An exposed strand edge needs hydrogen-bond partners in the right geometry, while nonpolar side chains need cover from water. This site presents both, with charged residues scattered around them. It belongs to a Mut7-C RNAse domain-containing protein from a Thermoplasmata archaeon, and the binder is a 65-residue miniprotein. Every structure and binding outcome here comes from computation, not experiment.

Target sequence: MLMADNMLGTLAKWLRVAGVDCEYADGMDDEELLEVASGGRTVLTRDRLLAQRCGDMGLYIPSDDLEEQLVQVMKAFPDATEGGPLSRCLVCNVPVETASPGDVDGSVPEGVMERHQEFWMCPRCGRAYWAGSHVDDMLNRLSAIKERARERPDEGPA

Starting binder: QKPFAFAETYEGKTYVFELAIGENGIPLVYAFDAENYEYDEEDYEEDSLSEEEAYELFDEVLSRQ

The binder's first strand pairs with the target's backbone at W130 and G132, while its other strands and second helix cover the area around target W14 and V17. Each step alters the baseline, the best design up to that point. Substitutions always refer to the binder.

Step 1 is F4M, and predicted affinity declines from the baseline. Binder F4, in the first strand, rests against target L86 and Y129, whereas the variant cannot be placed reliably. Methionine is nonpolar but more flexible than phenylalanine, which may matter in this background.

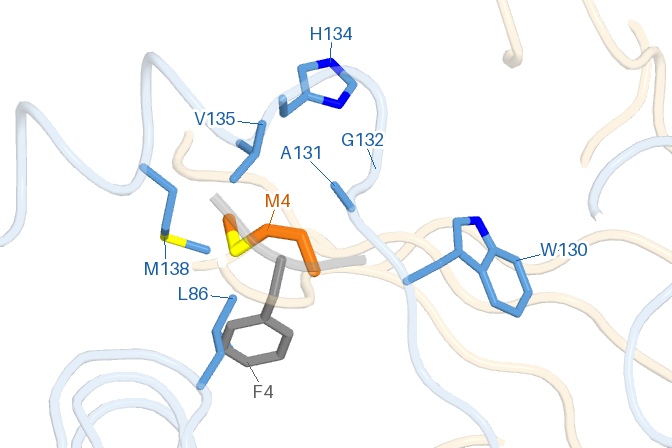
F4M near target L86, W130 and V135, with the old side chain gray, the new one orange and target residues blue. These views use one predicted model apiece and draw its polar contacts as dashes; the text counts only contacts that most of the models share.

In step 2, the binder bearing E8D is predicted to underperform the baseline. Binder E8, further along that strand, forms a salt bridge with target R127, and the variant has no dependable pose. Aspartate keeps the charge but is one carbon shorter, so reach may be the difficulty.

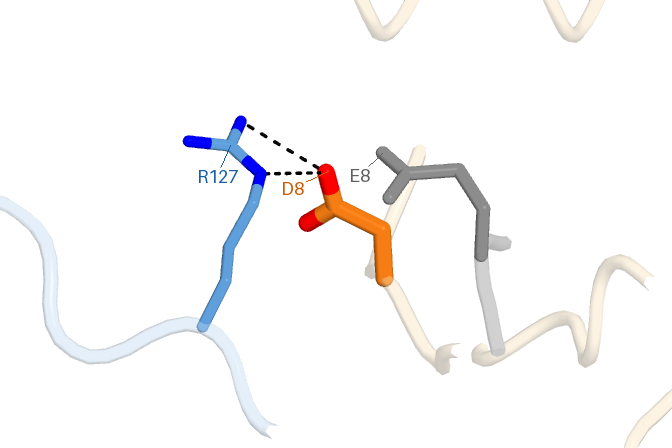
E8D beside target R127.

Step 3, K2R/L28N, shows a predicted loss of affinity. Binder K2 only grazes target P85, and binder L28, in the third strand, grazes target W14 and L139. The variant's placement is uncertain. A polar asparagine may suit those nonpolar neighbors poorly, but the two substitutions cannot be separated.

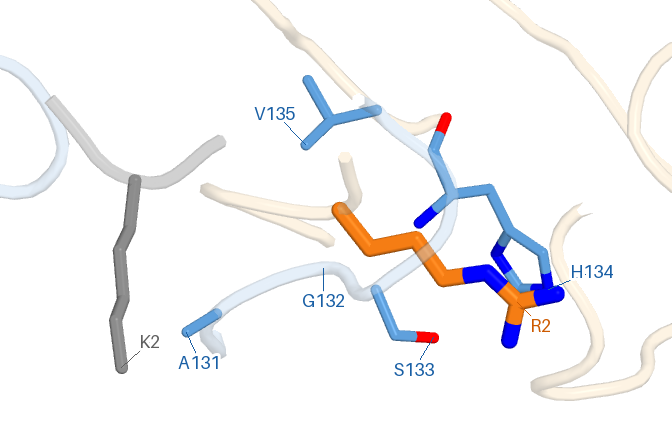
K2R near target A131 through V135, with the variant laid onto the earlier pose.

After E51Q in step 4, modelled affinity is reduced. Binder E51 sits in the second helix without a lasting target contact, yet replacing its acid with an amide leaves no trustworthy pose. The contacts do not explain this.

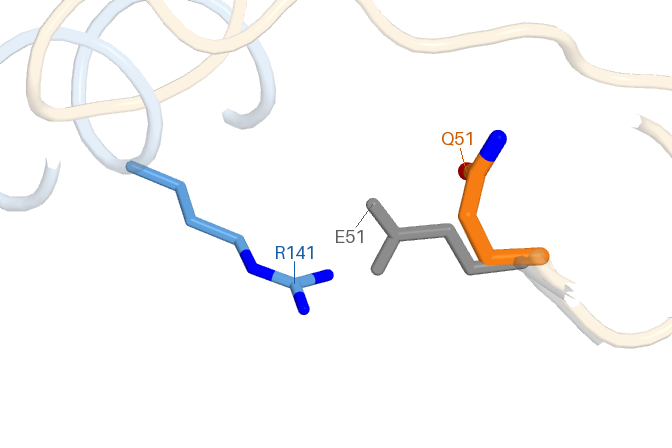
E51Q and target R141, with the variant laid onto the earlier pose.

Under E38K/E41N in step 5, predicted affinity moves downward. Binder E38, in a loop, lies against target V112, forms a salt bridge with target R115 and hydrogen-bonds to target H116. Binder E41, in the first helix, just brushes target H134. The variant has no reliable placement. Putting lysine beside an arginine is a plausible cause, though E41N may contribute.

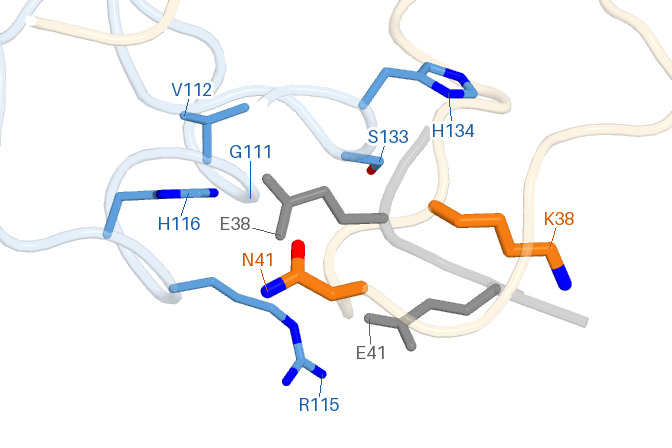
E38K/E41N near target V112, R115, H116 and H134.

Step 6, P3S/G22L, brings a predicted improvement. Binder S3 keeps proline's backbone hydrogen bond to target G132 and its contact with target V135. In the second strand, G22 hardly reaches target L142 and K146, whereas L22 settles against target L139 and L142. Serine generally suits a strand better than proline, and leucine adds nonpolar cover, so either could help. Both enter the baseline.

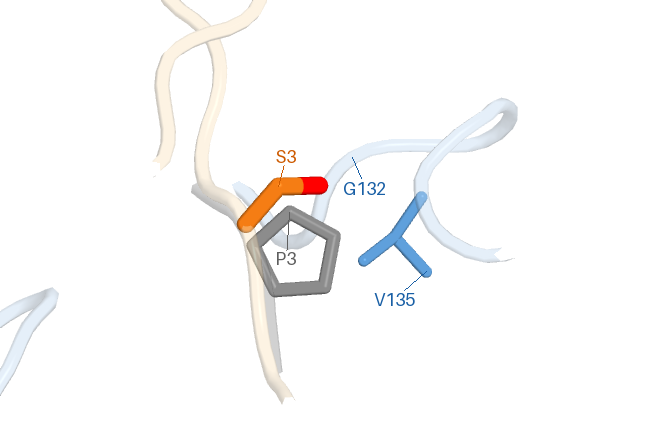
P3S beside target G132 and V135.

In step 7, the binder bearing G25F is predicted to perform like the baseline. Glycine, in the third strand, only skims target L70, V71 and M74, while phenylalanine packs against them. Meanwhile binder I26 loses target E67, so gains and losses may cancel. G25 stays.

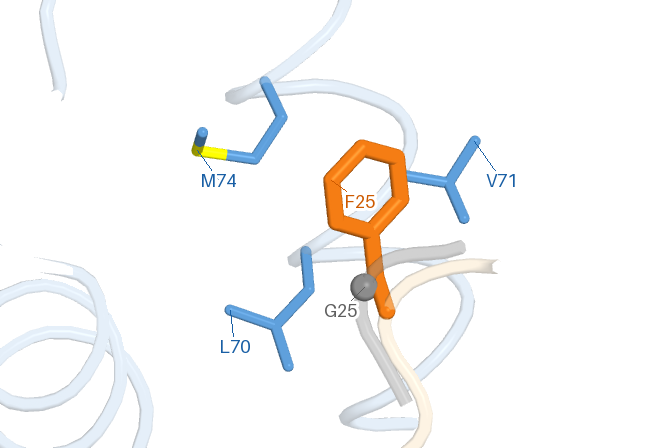
G25F beside target L70, V71 and M74.

Step 8, L19F/L22G, shows no change in predicted affinity. In the second strand, F19 keeps leucine's contacts with target W14 and V17 and adds target L90, while G22 gives up target L139 and L142. The larger ring may offset the missing leucine, or neither may matter much. The baseline stands.

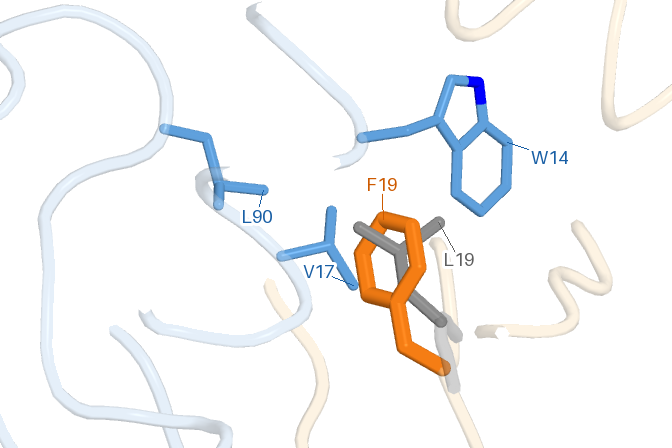
L19F among target W14, V17 and L90.

After D59M in step 9, computed affinity is essentially unchanged. Binder D59, in the second helix, touches target T10, and methionine extends to target W14 as well. Its nonpolar chain suits a tryptophan neighbor, but binder P27 loses target L66, and the substitution is not kept.

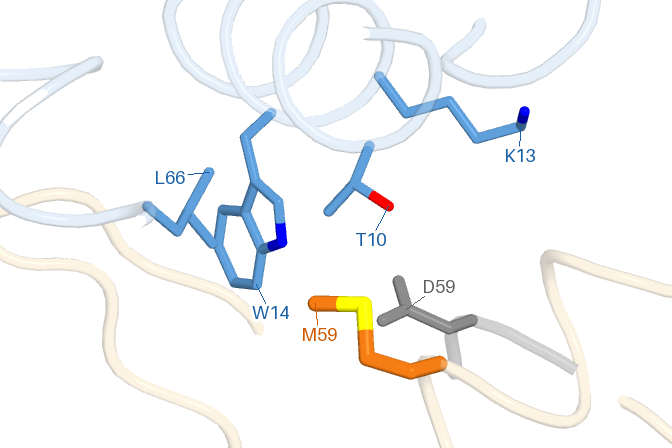
D59M near target T10, K13, W14 and L66.

Under Y30R in step 10, predicted affinity moves upward. This third-strand position trades contact with target M138 for target R141 and L142, despite bringing positive charges together. Arginine's long chain can pack while its tip stays in water. Binder Q1 also gains a backbone hydrogen bond with target V135, so the benefit may be partly indirect. R30 joins the baseline.

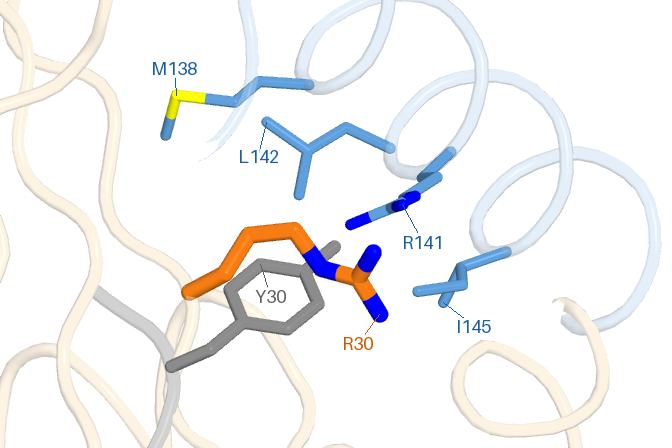
Y30R near target M138, R141, L142 and I145.

Step 11 is E51I, and predicted affinity declines. Glutamate and isoleucine alike make only glancing contact with target L142, though binder Q1 loses its bond to target V135. Both replacements at position 51 remove a negative charge, which may matter in a way the local contacts do not show.

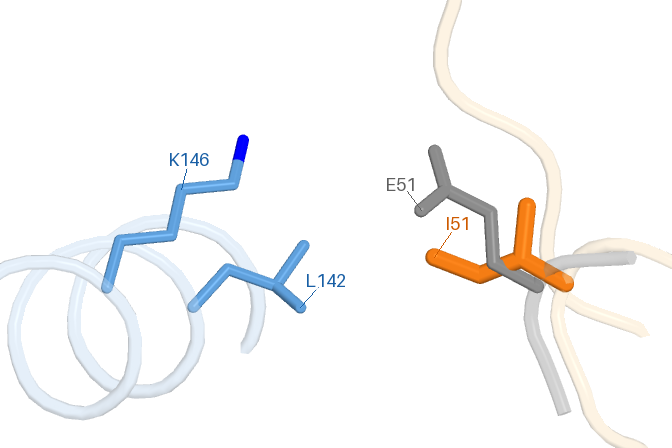
E51I near target L142 and K146.

In step 12, the binder bearing E52W is expected to bind much as the baseline does. Neither side chain at this second-helix position holds a contact with the target. The large ring apparently finds nothing to cover, and E52 stays.

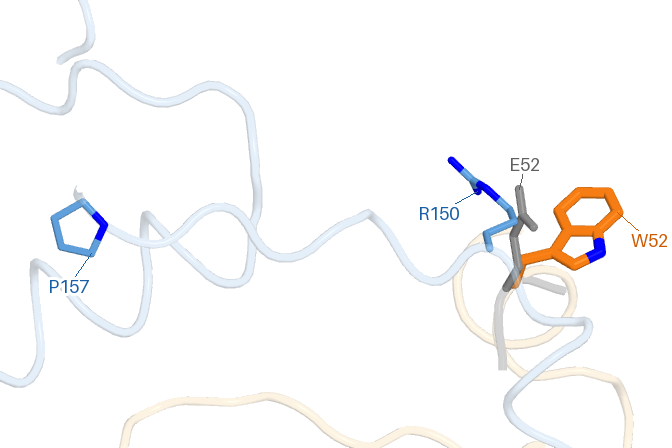
E52W with target R150 and P157.

Step 13, E8W/L28I, shows no real change in predicted affinity. Binder W8 replaces the salt bridge with packing against target R127 and V91, while binder I28 keeps target L139 and adds M138. The salt bridge thus seems replaceable here, perhaps because tryptophan, unlike aspartate, is large enough to lie along the arginine. Neither substitution is kept.

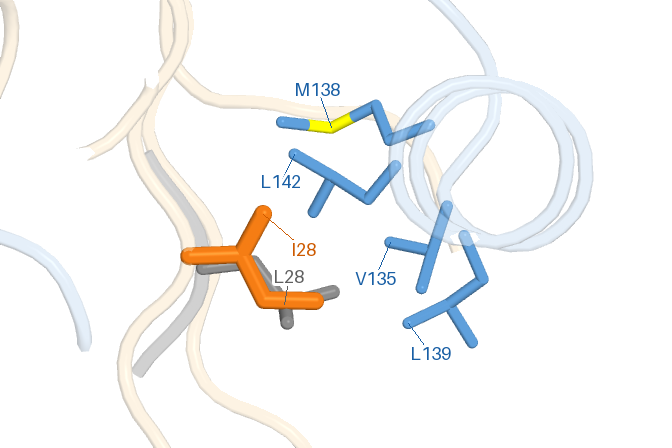
L28I near target V135, M138, L139 and L142.

After P27E/R30A in step 14, predicted affinity is sharply reduced. Binder P27, in the third strand, nestles among target W14, L66, E67 and L70. Glutamate leaves that pocket, touches target L142 and sits near the like charge of target E67. Binder A30 loses target R141 and L142, and the whole pose shifts. Lost packing and repulsion probably combine, but neither substitution can be blamed alone.

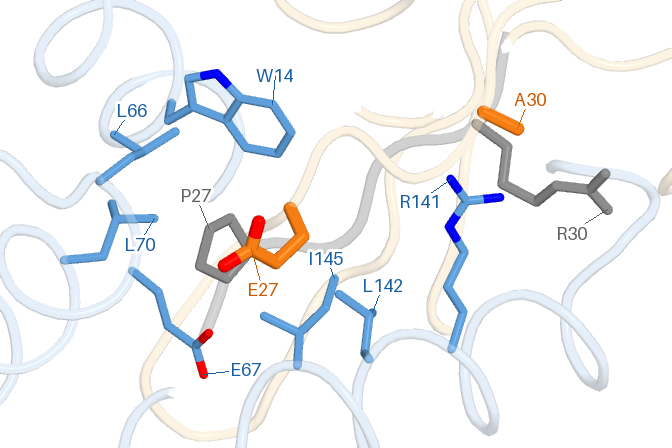
P27E/R30A near target W14, L66, E67, L70, R141 and L142.

Under K2Q in step 15, modelled affinity holds about level. Binder K2 lies against target A131 and H134. Glutamine keeps the former and hydrogen-bonds to the backbone of target G132. This looks like an even trade, and K2 stays.

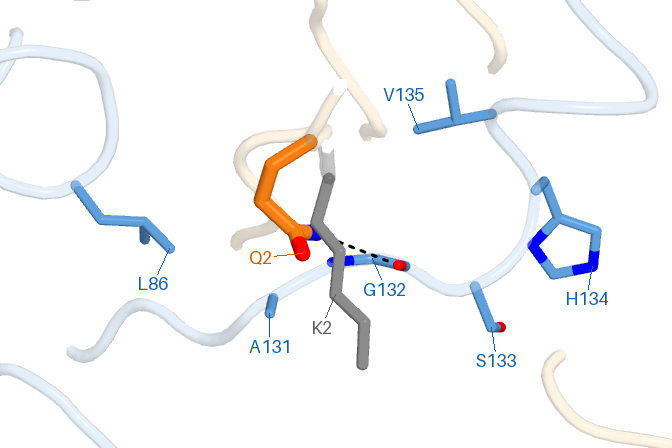
K2Q beside target A131, G132 and H134.

Step 16, F4M/I26R, brings a predicted improvement. Binder M4 retains phenylalanine's contacts with target V17, L86 and Y129 but loses L90. In the third strand, R26 touches target E67 as isoleucine did. Its charge could complement that acid, though no salt bridge appears and target K146 is close. F4M alone fared worse in step 1, so the gain may come from arginine or from the changed background. Both substitutions are carried forward.

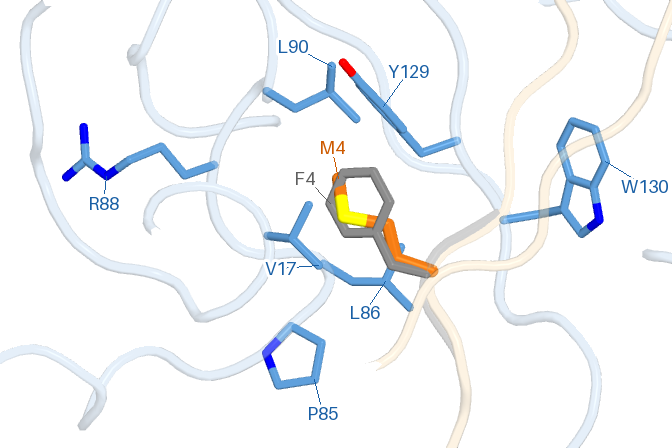
F4M among target V17, L86, L90 and Y129.

In step 17, the binder bearing E45S is predicted to match the baseline. Binder E45, in the first helix, forms a salt bridge with target R141, which serine scarcely reaches. Binder R30 gains packing against that arginine and may compensate. E45 is retained.

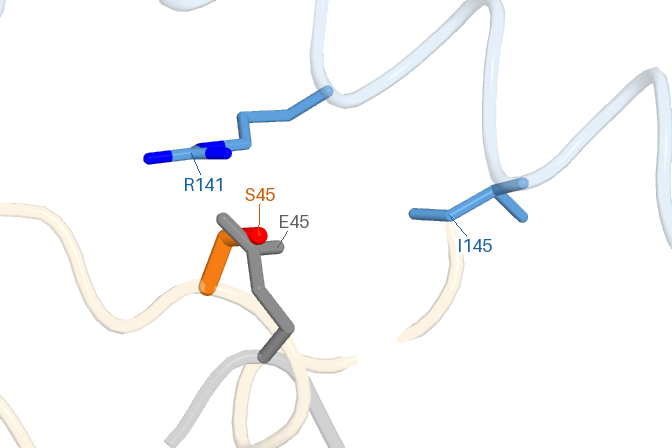
E45S near target R141 and I145.

Step 18, N24S, shows no change in computed affinity. In this binder loop, asparagine brushes target V71, and serine brushes target E67 and V71. Small polar residues seem interchangeable at such a loose contact, and N24 stays.

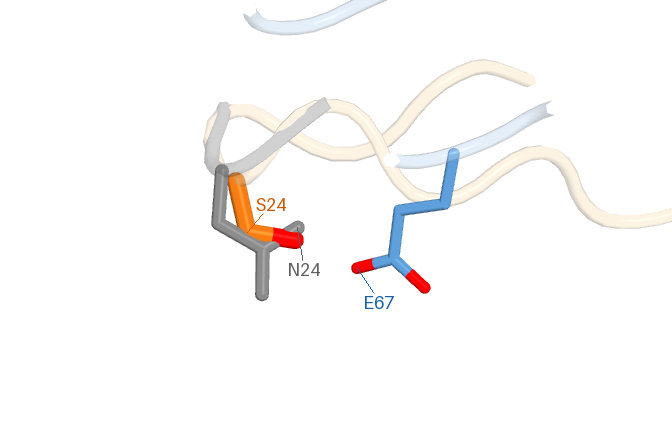
N24S near target E67.

After Q1N/E46K in step 19, predicted affinity is about the same. Binder N1 touches target L86 instead of bonding to the backbone of target V135, while binder K2 gains a hydrogen bond to target N140. Position 46, in the first helix, stays clear of the target with either charge. The binder's tip seems able to rearrange at little cost, and the baseline stands.

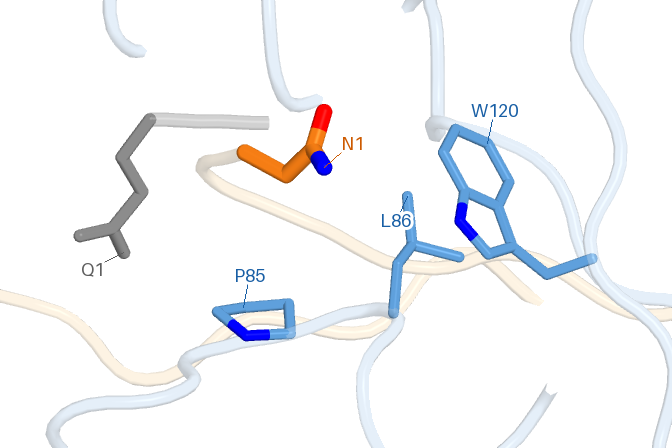
Q1N near target P85, L86 and W120, with the old binder laid onto the new pose.

The best design overall comes from step 16 and carries P3S/F4M/G22L/I26R/Y30R. It is predicted to bind far better than the starting binder, with a confidently modelled interface.

Final binder: QKSMAFAETYEGKTYVFELAILENGRPLVRAFDAENYEYDEEDYEEDSLSEEEAYELFDEVLSRQ

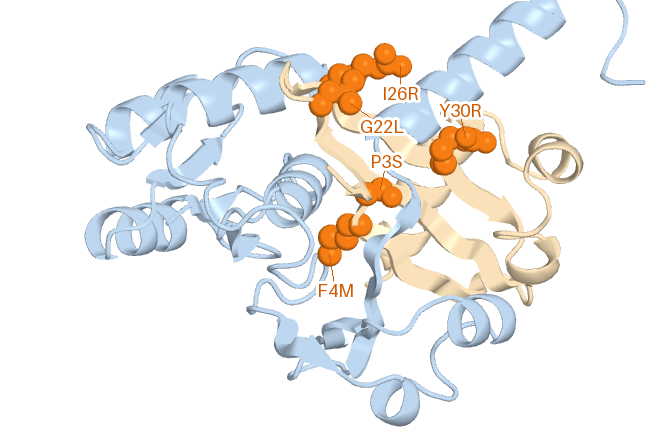
The final complex, with the target pale blue, the binder pale orange and side chains that differ from the start as orange spheres.

For this target, the predictions favor a binder whose first strand pairs with the backbone at target W130, G132 and S133, through binder positions 3 and 5. Nonpolar side chains carry much of the rest. Binder M4 and F6 cover target L86, L90 and Y129, binder L19, I21, P27, V29 and F58 surround target W14, and binder L22 and L28 meet target L139.

Around that core, the predictions favor arginine at binder position 30 and, in combination with M4, at position 26, even with positive target residues nearby. They favor keeping binder E38 by target R115 and H116, a long or large side chain at binder position 8 facing target R127, and glutamate at binder position 51, although its role is unexplained.

The changes to avoid are shortening position 8 to aspartate and removing the charge at 51. Less certainly, because each was tested with a second substitution, they include an acid at 27, alanine at 30, a polar residue at 28 and a positive charge at 38. Extra nonpolar bulk at 25, 52 or 59 brings no predicted gain, even where it adds contact with the target.